# Mutations in a minibinder against Sjogrens syndrome scleroderma autoantigen 1

The target is Sjogrens syndrome scleroderma autoantigen 1 from a Nitrososphaeria archaeon.

Target sequence: MSEDNYMKRMTDALRSGAKMLSEHCPICGSPIFEIKEELWCLRCNKRIVKVRSDEEVGSALSVYTLMNTASIIAVKIEELTILLSRAVEVDEVRKLSEALEVLLKTLEQTLKVRKLLKEEN

Starting binder sequence: NFVVELPDGTLIARLRKEGLPANLQENPAEMDDEELAEIIAEAMRRAYGLPPDTPVYPPRRRQ

A model of the two together, with the target as the first chain:
């Protein structure tokens, strides 16, 4: 049914040890819950990334974008790993190994830049 | 309040603080659903600036 028992989700979260914060959802006004180091509005069922100022919105968006980039790279690494597992020709193995090395370096750089953007100032 | 919603539904926002209800110092695992729901409802009233007895969630199991 379309009606959602958000109150049950909130009471279950409290009983399970989630922390109800003094902050509230900017959309619906419900208390925000901290669950496994993530912030959630359990009424909207949305994750929240808190920023300290409006200037930090751009940094937070960049962090989100880099997380998406890292996920895409991880999928490509998986795809090439599958191809490598099937490769028998020396030249094909070399090409796949070189592509995997580049992807791993790119992933490392992506995570480093993300870490720098999340550091406290 | 400035809010940005990402394509996956995540909200990026600066959040305002409201005070927590005083009885949150108790062990929530020992409270029943009605007690916990009232704590949550009080937090919502404070966020909306509403009087203490204002309904802020639908009645349970009644038509």
């Amino acid at each position: 049914m379309s009606e959602d028992n958000y109150m049950k989700r909130m009471t279950d979260a409290l009983r399970s040890g989630a922390k109800m914060l003094s902050e509230h959802c900017p959309i619906c006004g419900s208390p925000i819950f901290e669950i496994k180091e993530e912030l959630w509005c359990l009424r909207c069922n949305k994750r929240i990334v808190k920023v300290r100022s409006d200037e930090e919105v751009g940094s937070a968006l960049s962090v989100y974008t880099l997380m998406n980039t890292a996920s895409i790279i991880a999928v490509k690494i998986e795809e090439l790993t599958i191809l490598l597992s099937r490769a028998v020709e020396v030249d094909e193995v070399r090409k796949l190994s070189e592509a995997l090395e580049v992807l791993l370096k790119t992933l490392e750089q992506t995570l480093k830049v993300r870490k720098l953007l999340k550091e406290e100032n | 309040n400035f809010v940005v919603e990402l394509p996956d539904g995540t909200l990026i926002a600066r959040l305002r603080k409201e005070g927590l209800p005083a009885n949150l110092q108790e062990n929530p695992a020992e409270m029943d659903d009605e007690e916990l729901a009232e704590i949550i409802a009080e937090a919502m009233r404070r966020a909306y600036g509403l009087p203490p007895d204002t309904p802020v969630y639908p009645p349970r199991r009644r038509q």

All structures and effects on binding described here are computational predictions, not measurements.

## Step 1: Lys17Pro + Leu20Pro

The binder mutations Lys17Pro + Leu20Pro are expected to leave affinity about unchanged and are not kept. Pro17 rests against target Glu23 as the lysine did, while Pro20 retains little of the leucine's contact with target Ser22. This loop appears to tolerate stiffening without benefiting from it.

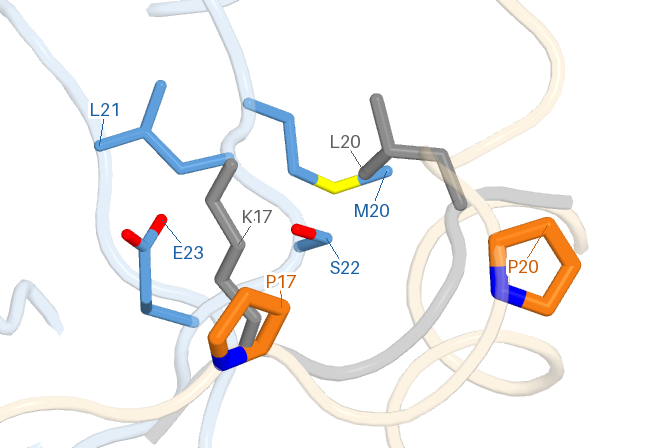
Lys17Pro + Leu20Pro near target Ser22 and Glu23, with old side chains gray, new ones orange and target residues blue. Throughout, dashed lines are the polar contacts of just the one model drawn; the text counts only contacts that most of the models share.

## Step 2: Ala13Tyr + Arg60Trp

Ala13Tyr + Arg60Trp is expected to reduce affinity. In the binder's second strand, Tyr13 keeps the backbone hydrogen bonds to target Val49 and Val51 and reaches Ile48, but binder Leu15 loses target Pro26. Loop position 60 has no stable target contact in either form. Crowding by the tyrosine is plausible, though not isolated.

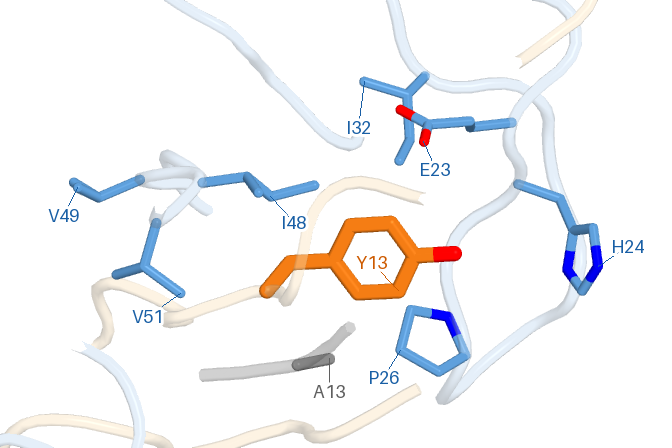
Ala13Tyr beside target Pro26, Ile48, Val49 and Val51.

## Step 3: Gly9Tyr + Arg16Gln + Pro28Tyr

Reduced affinity is also expected from Gly9Tyr + Arg16Gln + Pro28Tyr. Strand residue Tyr9 gains a backbone hydrogen bond to target Arg47, and helical Tyr28 meets target Leu14 as the proline did. Loop residue Gln16 loses the arginine's faint contact with target residues 22 to 24. These changes do not clearly explain the decline.

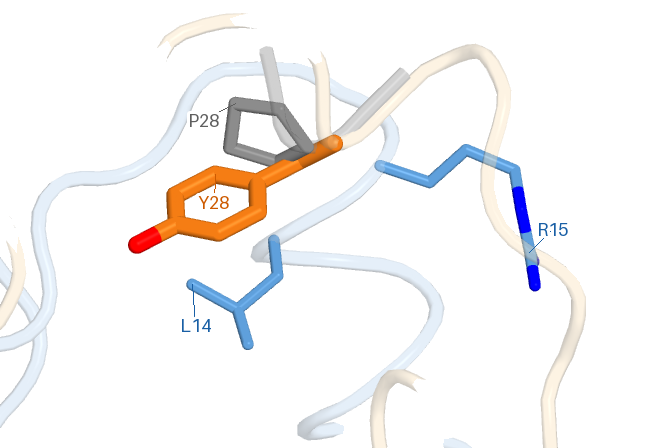
Pro28Tyr with target Leu14 and Arg15.

## Step 4: Pro7Gln + Leu15Tyr

The loop mutations Pro7Gln + Leu15Tyr are expected to reduce affinity. Gln7 only grazes target Tyr64, against which the proline rested. Tyr15 adds hydrogen bonds to the target backbone at His24 and Val51 but gives up the leucine's contacts with Pro26 and Ile48. The new bonds may not repay the lost nonpolar contact.

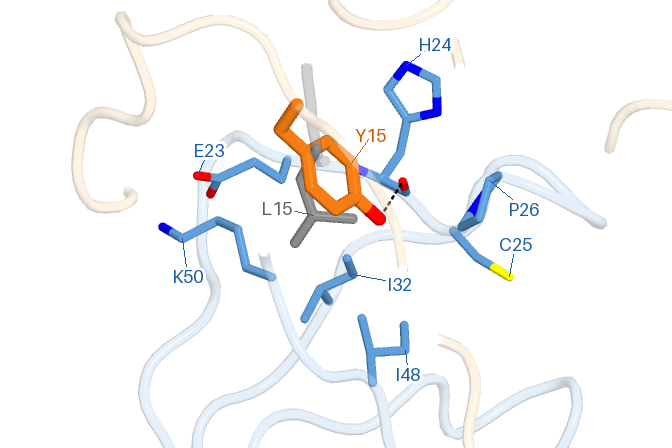
Leu15Tyr among target His24, Pro26, Ile32 and Ile48.

## Step 5: Gly9Asn + Tyr48Arg

With Gly9Asn + Tyr48Arg, expected affinity holds steady, and the starting binder remains the best design so far. Asn9 gains a backbone hydrogen bond to target Arg47. In the second helix, Arg48 loses the tyrosine's contacts with target Cys28 and Gly29 and brings positive charge near target Arg43. Gain and loss may cancel.

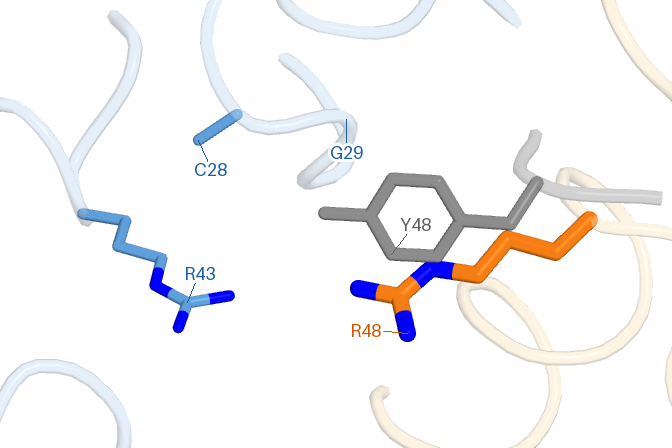
Tyr48Arg near target Cys28, Gly29 and Arg43.

## Step 6: Asn1Gln + Leu36Glu

Asn1Gln + Leu36Glu is expected to enhance affinity and is carried forward. Leu36, in the binder's second helix, lay against target Thr11, Leu14 and Arg15, whereas Glu36 retains only Thr11. The binder shifts, bringing its Met31 onto target Met7 and its Ile39 onto target Leu14. Terminal Gln1 merely brushes target Asp54. The benefit may come from this repositioning, though neither mutation is tested alone.

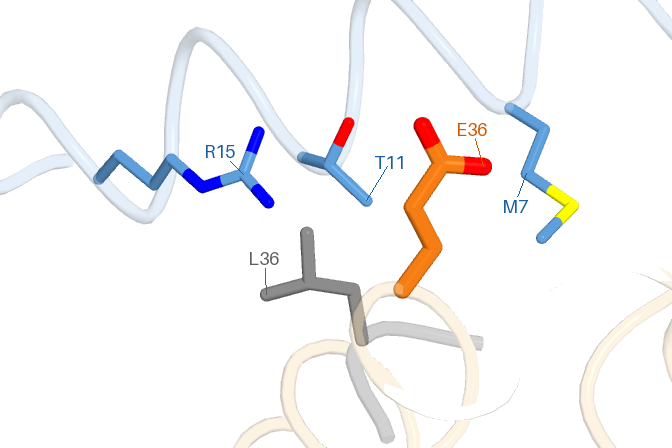
Leu36Glu with target Met7, Thr11 and Arg15, the old binder superimposed on the new pose.

## Step 7: Thr10Tyr + Lys17Gln

Against the best design so far, Thr10Tyr + Lys17Gln is expected to reduce affinity. Strand residue Tyr10 preserves the hydrogen bond to target Arg47 and reaches Tyr64 and Met67, while position 17 stays peripheral. Binder Val4 loses target Val57 and Leu61, suggesting that the larger ring disturbs neighboring packing.

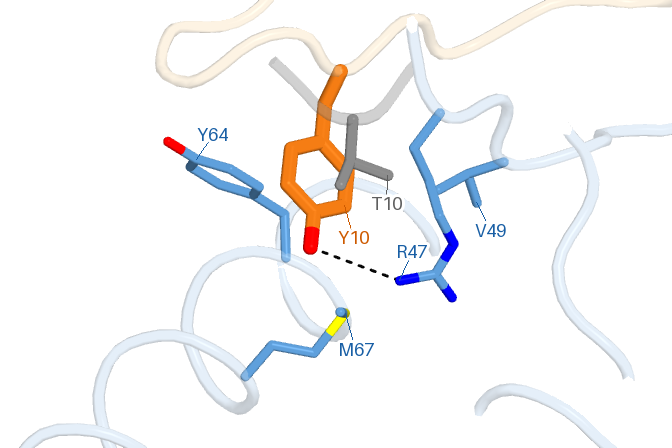
Thr10Tyr beside target Arg47, Tyr64 and Met67.

## Step 8: Glu5Gln + Leu6Met

No appreciable change in affinity is expected from Glu5Gln + Leu6Met, which is not retained. In the first strand, Gln5 replaces a salt bridge to target Lys46 with a hydrogen bond, while Met6 keeps target Tyr64 and adds Leu61. Extra nonpolar contact may offset the lost charge pair.

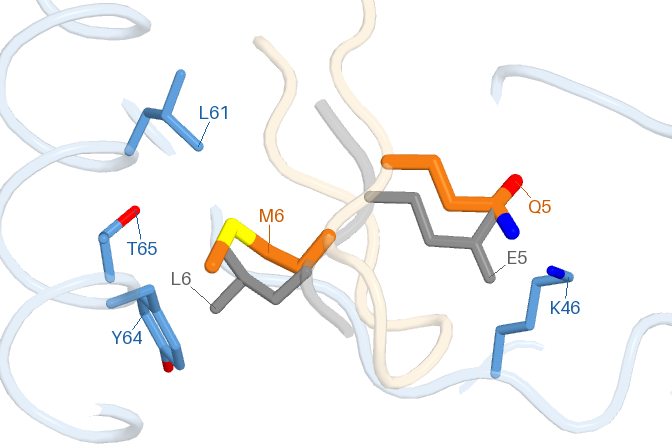
Glu5Gln + Leu6Met with target Lys46, Leu61 and Tyr64.

## Step 9: Gly9Trp + Tyr48Thr

Gly9Trp + Tyr48Thr is expected to reduce affinity sharply. The variant cannot be placed reliably, so its contacts are unknown. Previously, Gly9 skimmed target Lys46 and Arg47, and Tyr48, in the shifted pose, touched target Ser22 and hydrogen-bonded to His24. Either added bulk at position 9 or lost reach at 48 could be responsible.

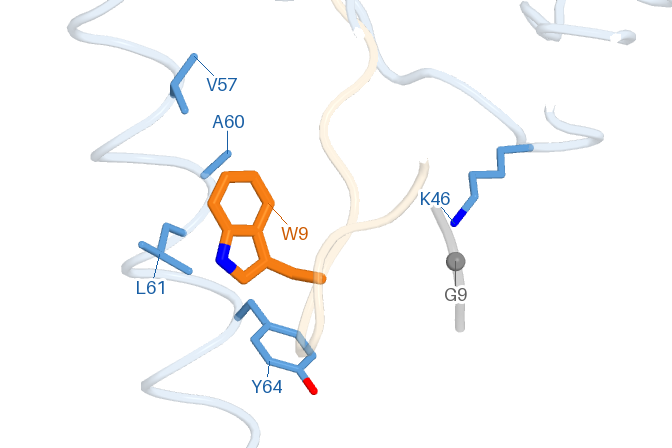
Gly9Trp near target Lys46, Leu61 and Tyr64, the variant superimposed on the earlier design's pose.

## Step 10: Met31His + Glu36Leu

Met31His + Glu36Leu is expected to reduce affinity. The binder moves again: loop residue 31 exchanges target Met7 for a backbone hydrogen bond to target Arg15, which the restored Leu36 also touches. Binder Ile39 leaves target Leu14 and Arg15. This partial reversal of step 6 suggests that Glu36 supports the more favorable arrangement.

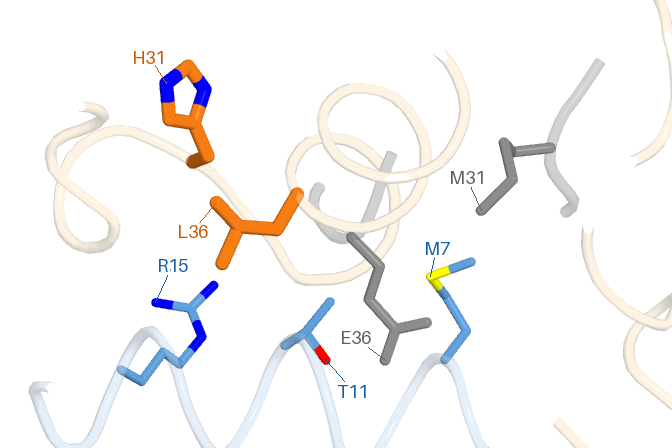
Met31His + Glu36Leu beside target Met7, Thr11 and Arg15.

## Step 11: Arg14Glu + Leu15Tyr

A large reduction in affinity is expected from Arg14Glu + Leu15Tyr. Loop residue Glu14 keeps target Ser53 but loses Arg52, and its charge may be unwelcome near target Asp54. Tyr15 again loses target Ile48, and binder Arg16 loses its backbone hydrogen bond to target His24.

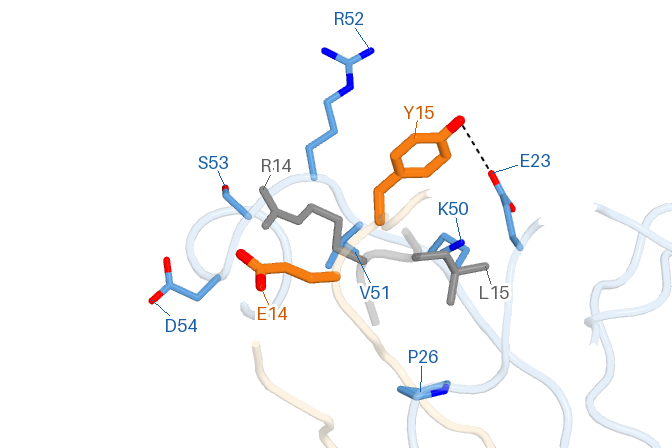
Arg14Glu + Leu15Tyr with target Glu23, Lys50, Arg52 and Asp54.

## Step 12: Arg14Met + Met31Leu + Ile40Tyr

Together, Arg14Met + Met31Leu + Ile40Tyr are expected to reduce affinity. Met14 adds target Val51 to the arginine's contacts, and Leu31 stays on target Met7. In the second helix, Tyr40 keeps target Met10 but trades Thr11 for Met20. The backbone bond from binder Arg16 to target His24 again disappears, which may contribute.

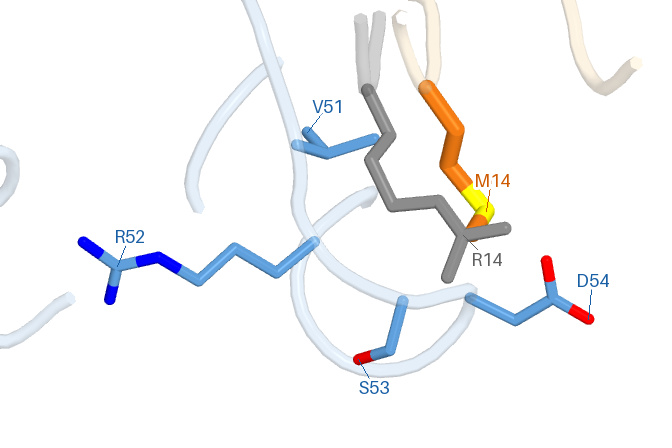
Arg14Met alongside target Val51, Arg52, Ser53 and Asp54.

## Step 13: Ala13Tyr + Met31Val

Ala13Tyr + Met31Val is expected to reduce affinity greatly, and no dependable bound structure emerges. Ala13 had sat against target Pro26 within the strand pairing, and Met31 against target Met7. Taken with step 2, this suggests that tyrosine fits position 13 poorly, although the shorter, branched Val31 may also matter.

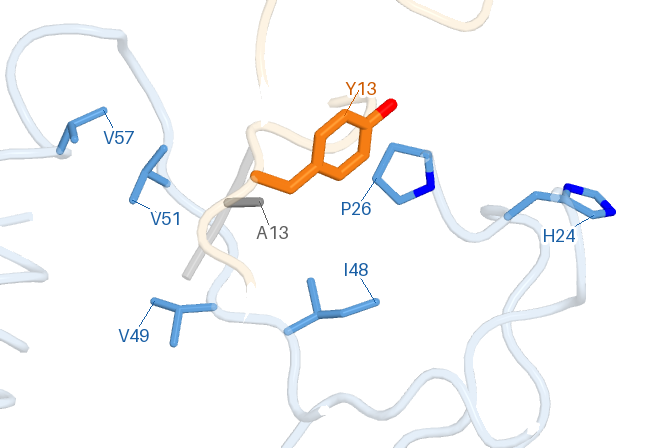
Ala13Tyr near target His24, Pro26, Ile48 and Val49.

## Step 14: Asn23Arg + Asn27Leu

Enhanced affinity is expected from Asn23Arg + Asn27Leu, and both join the best design so far. Neither asparagine, in the binder's first helix, engaged the target consistently. Arg23 now forms a salt bridge with target Glu3, despite lying near the like-charged Arg43, and Leu27 makes nonpolar contact with target Met7. Either or both could supply the gain.

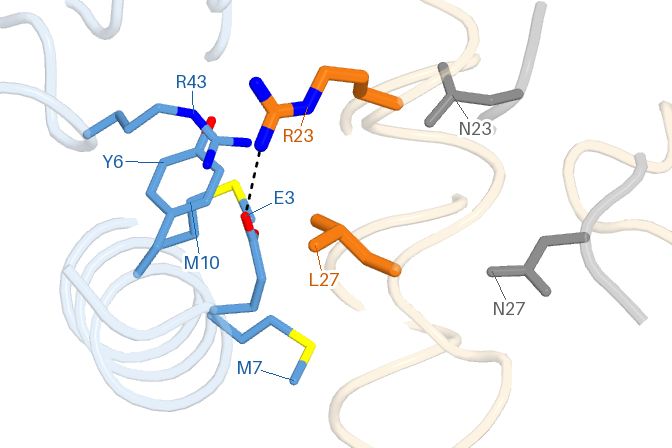
Asn23Arg + Asn27Leu with target Glu3, Met7 and Arg43, the old binder superimposed on the new pose.

## Step 15: Phe2Arg + Leu27Asn + Glu36Leu

Phe2Arg + Leu27Asn + Glu36Leu is expected to reduce affinity. Near the binder's N-terminus, Arg2 keeps target Asp54 and adds Val57, but Asn27 loses target Met7. Leu36 regains target Leu14 while forfeiting the salt bridge that Glu36 now makes with target Arg15. The binder shifts and its Ile39 disengages as in step 10, so the reversions are plausible causes.

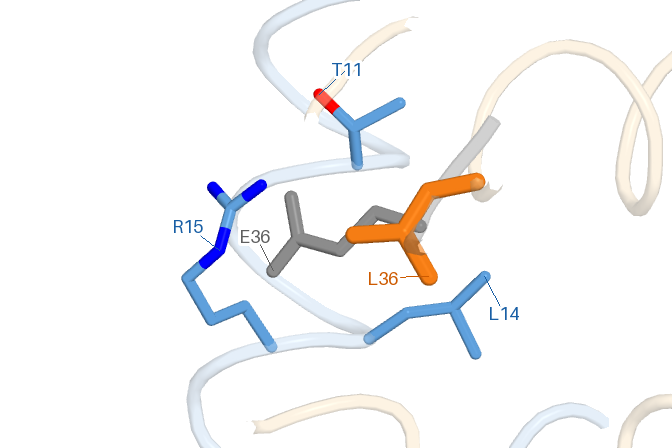
Glu36Leu with target Thr11, Leu14 and Arg15, the old binder superimposed on the new pose.

## Step 16: Glu18Gly + Pro28Leu + Met31His

Glu18Gly + Pro28Leu + Met31His is expected to enhance affinity and is kept. Loop residue Gly18 retains the backbone hydrogen bond to target Ser22 but releases His24, which now bonds to the backbone of binder Gly19. Glycine's flexibility may allow this adjustment. Leu28 lightly touches target Met7, His31 preserves the methionine's contact there, and binder Ile40 joins them. No mutation can be credited alone, but His31 appears acceptable here, pointing further to Glu36Leu as the liability in step 10.

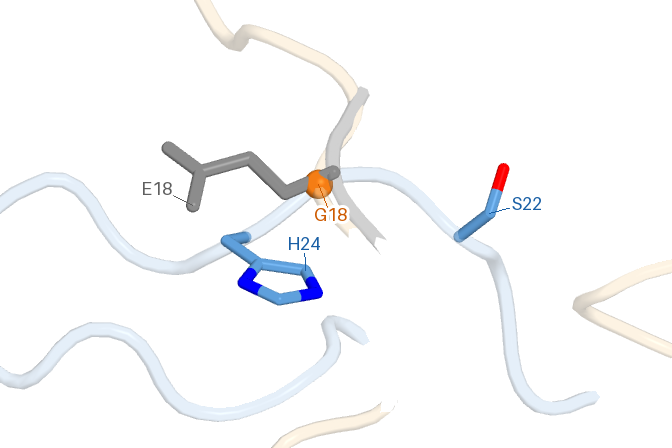
Glu18Gly beside target Ser22 and His24.

## Final design and preferences of the target

The best design overall carries Asn1Gln + Glu18Gly + Asn23Arg + Asn27Leu + Pro28Leu + Met31His + Leu36Glu. Its interface is confidently modelled, and the mutations together are expected to enhance affinity greatly over the start.

Final binder sequence: QFVVELPDGTLIARLRKGGLPARLQELLAEHDDEEEAEIIAEAMRRAYGLPPDTPVYPPRRRQ

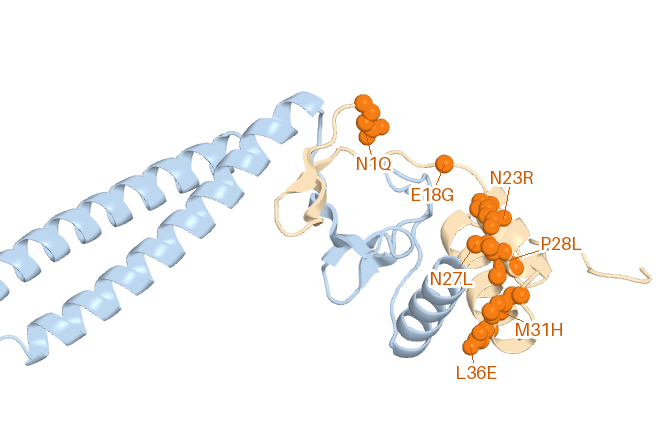
The final complex, with the target pale blue, the binder pale orange and side chains that differ from the start as orange spheres.

The predictions favor a binder strand whose residues 11 and 13 pair with the backbone of target Arg47, Val49 and Val51. Beside it, nonpolar binder residues Val4, Leu6 and Ile12 cover the target helix bearing Val57, Leu61 and Tyr64. The favored designs keep a small alanine at 13, arginine at 14 near target Asp54, and leucine at 15 against target Pro26 and Ile48. The following loop offers backbone hydrogen bonds to target Ser22 and His24, which binder Tyr48 also engages.

Along the target's N-terminal helix, the predictions favor a nonpolar patch flanked by complementary charges. Binder Leu24, Leu27, Ile39 and Ile40 cover target Met7, Met10 and Leu14, while binder Arg23 and Glu36 pair with target Glu3 and Arg15, respectively.

The predictions disfavor designs with tyrosine at binder positions 13 or 15, a large aromatic residue at 9, a replacement for Arg14, or leucine restored at 36. Tyrosine at 10 or 40 is suspect on thinner evidence. Because every mutation came with others, these preferences remain inferences.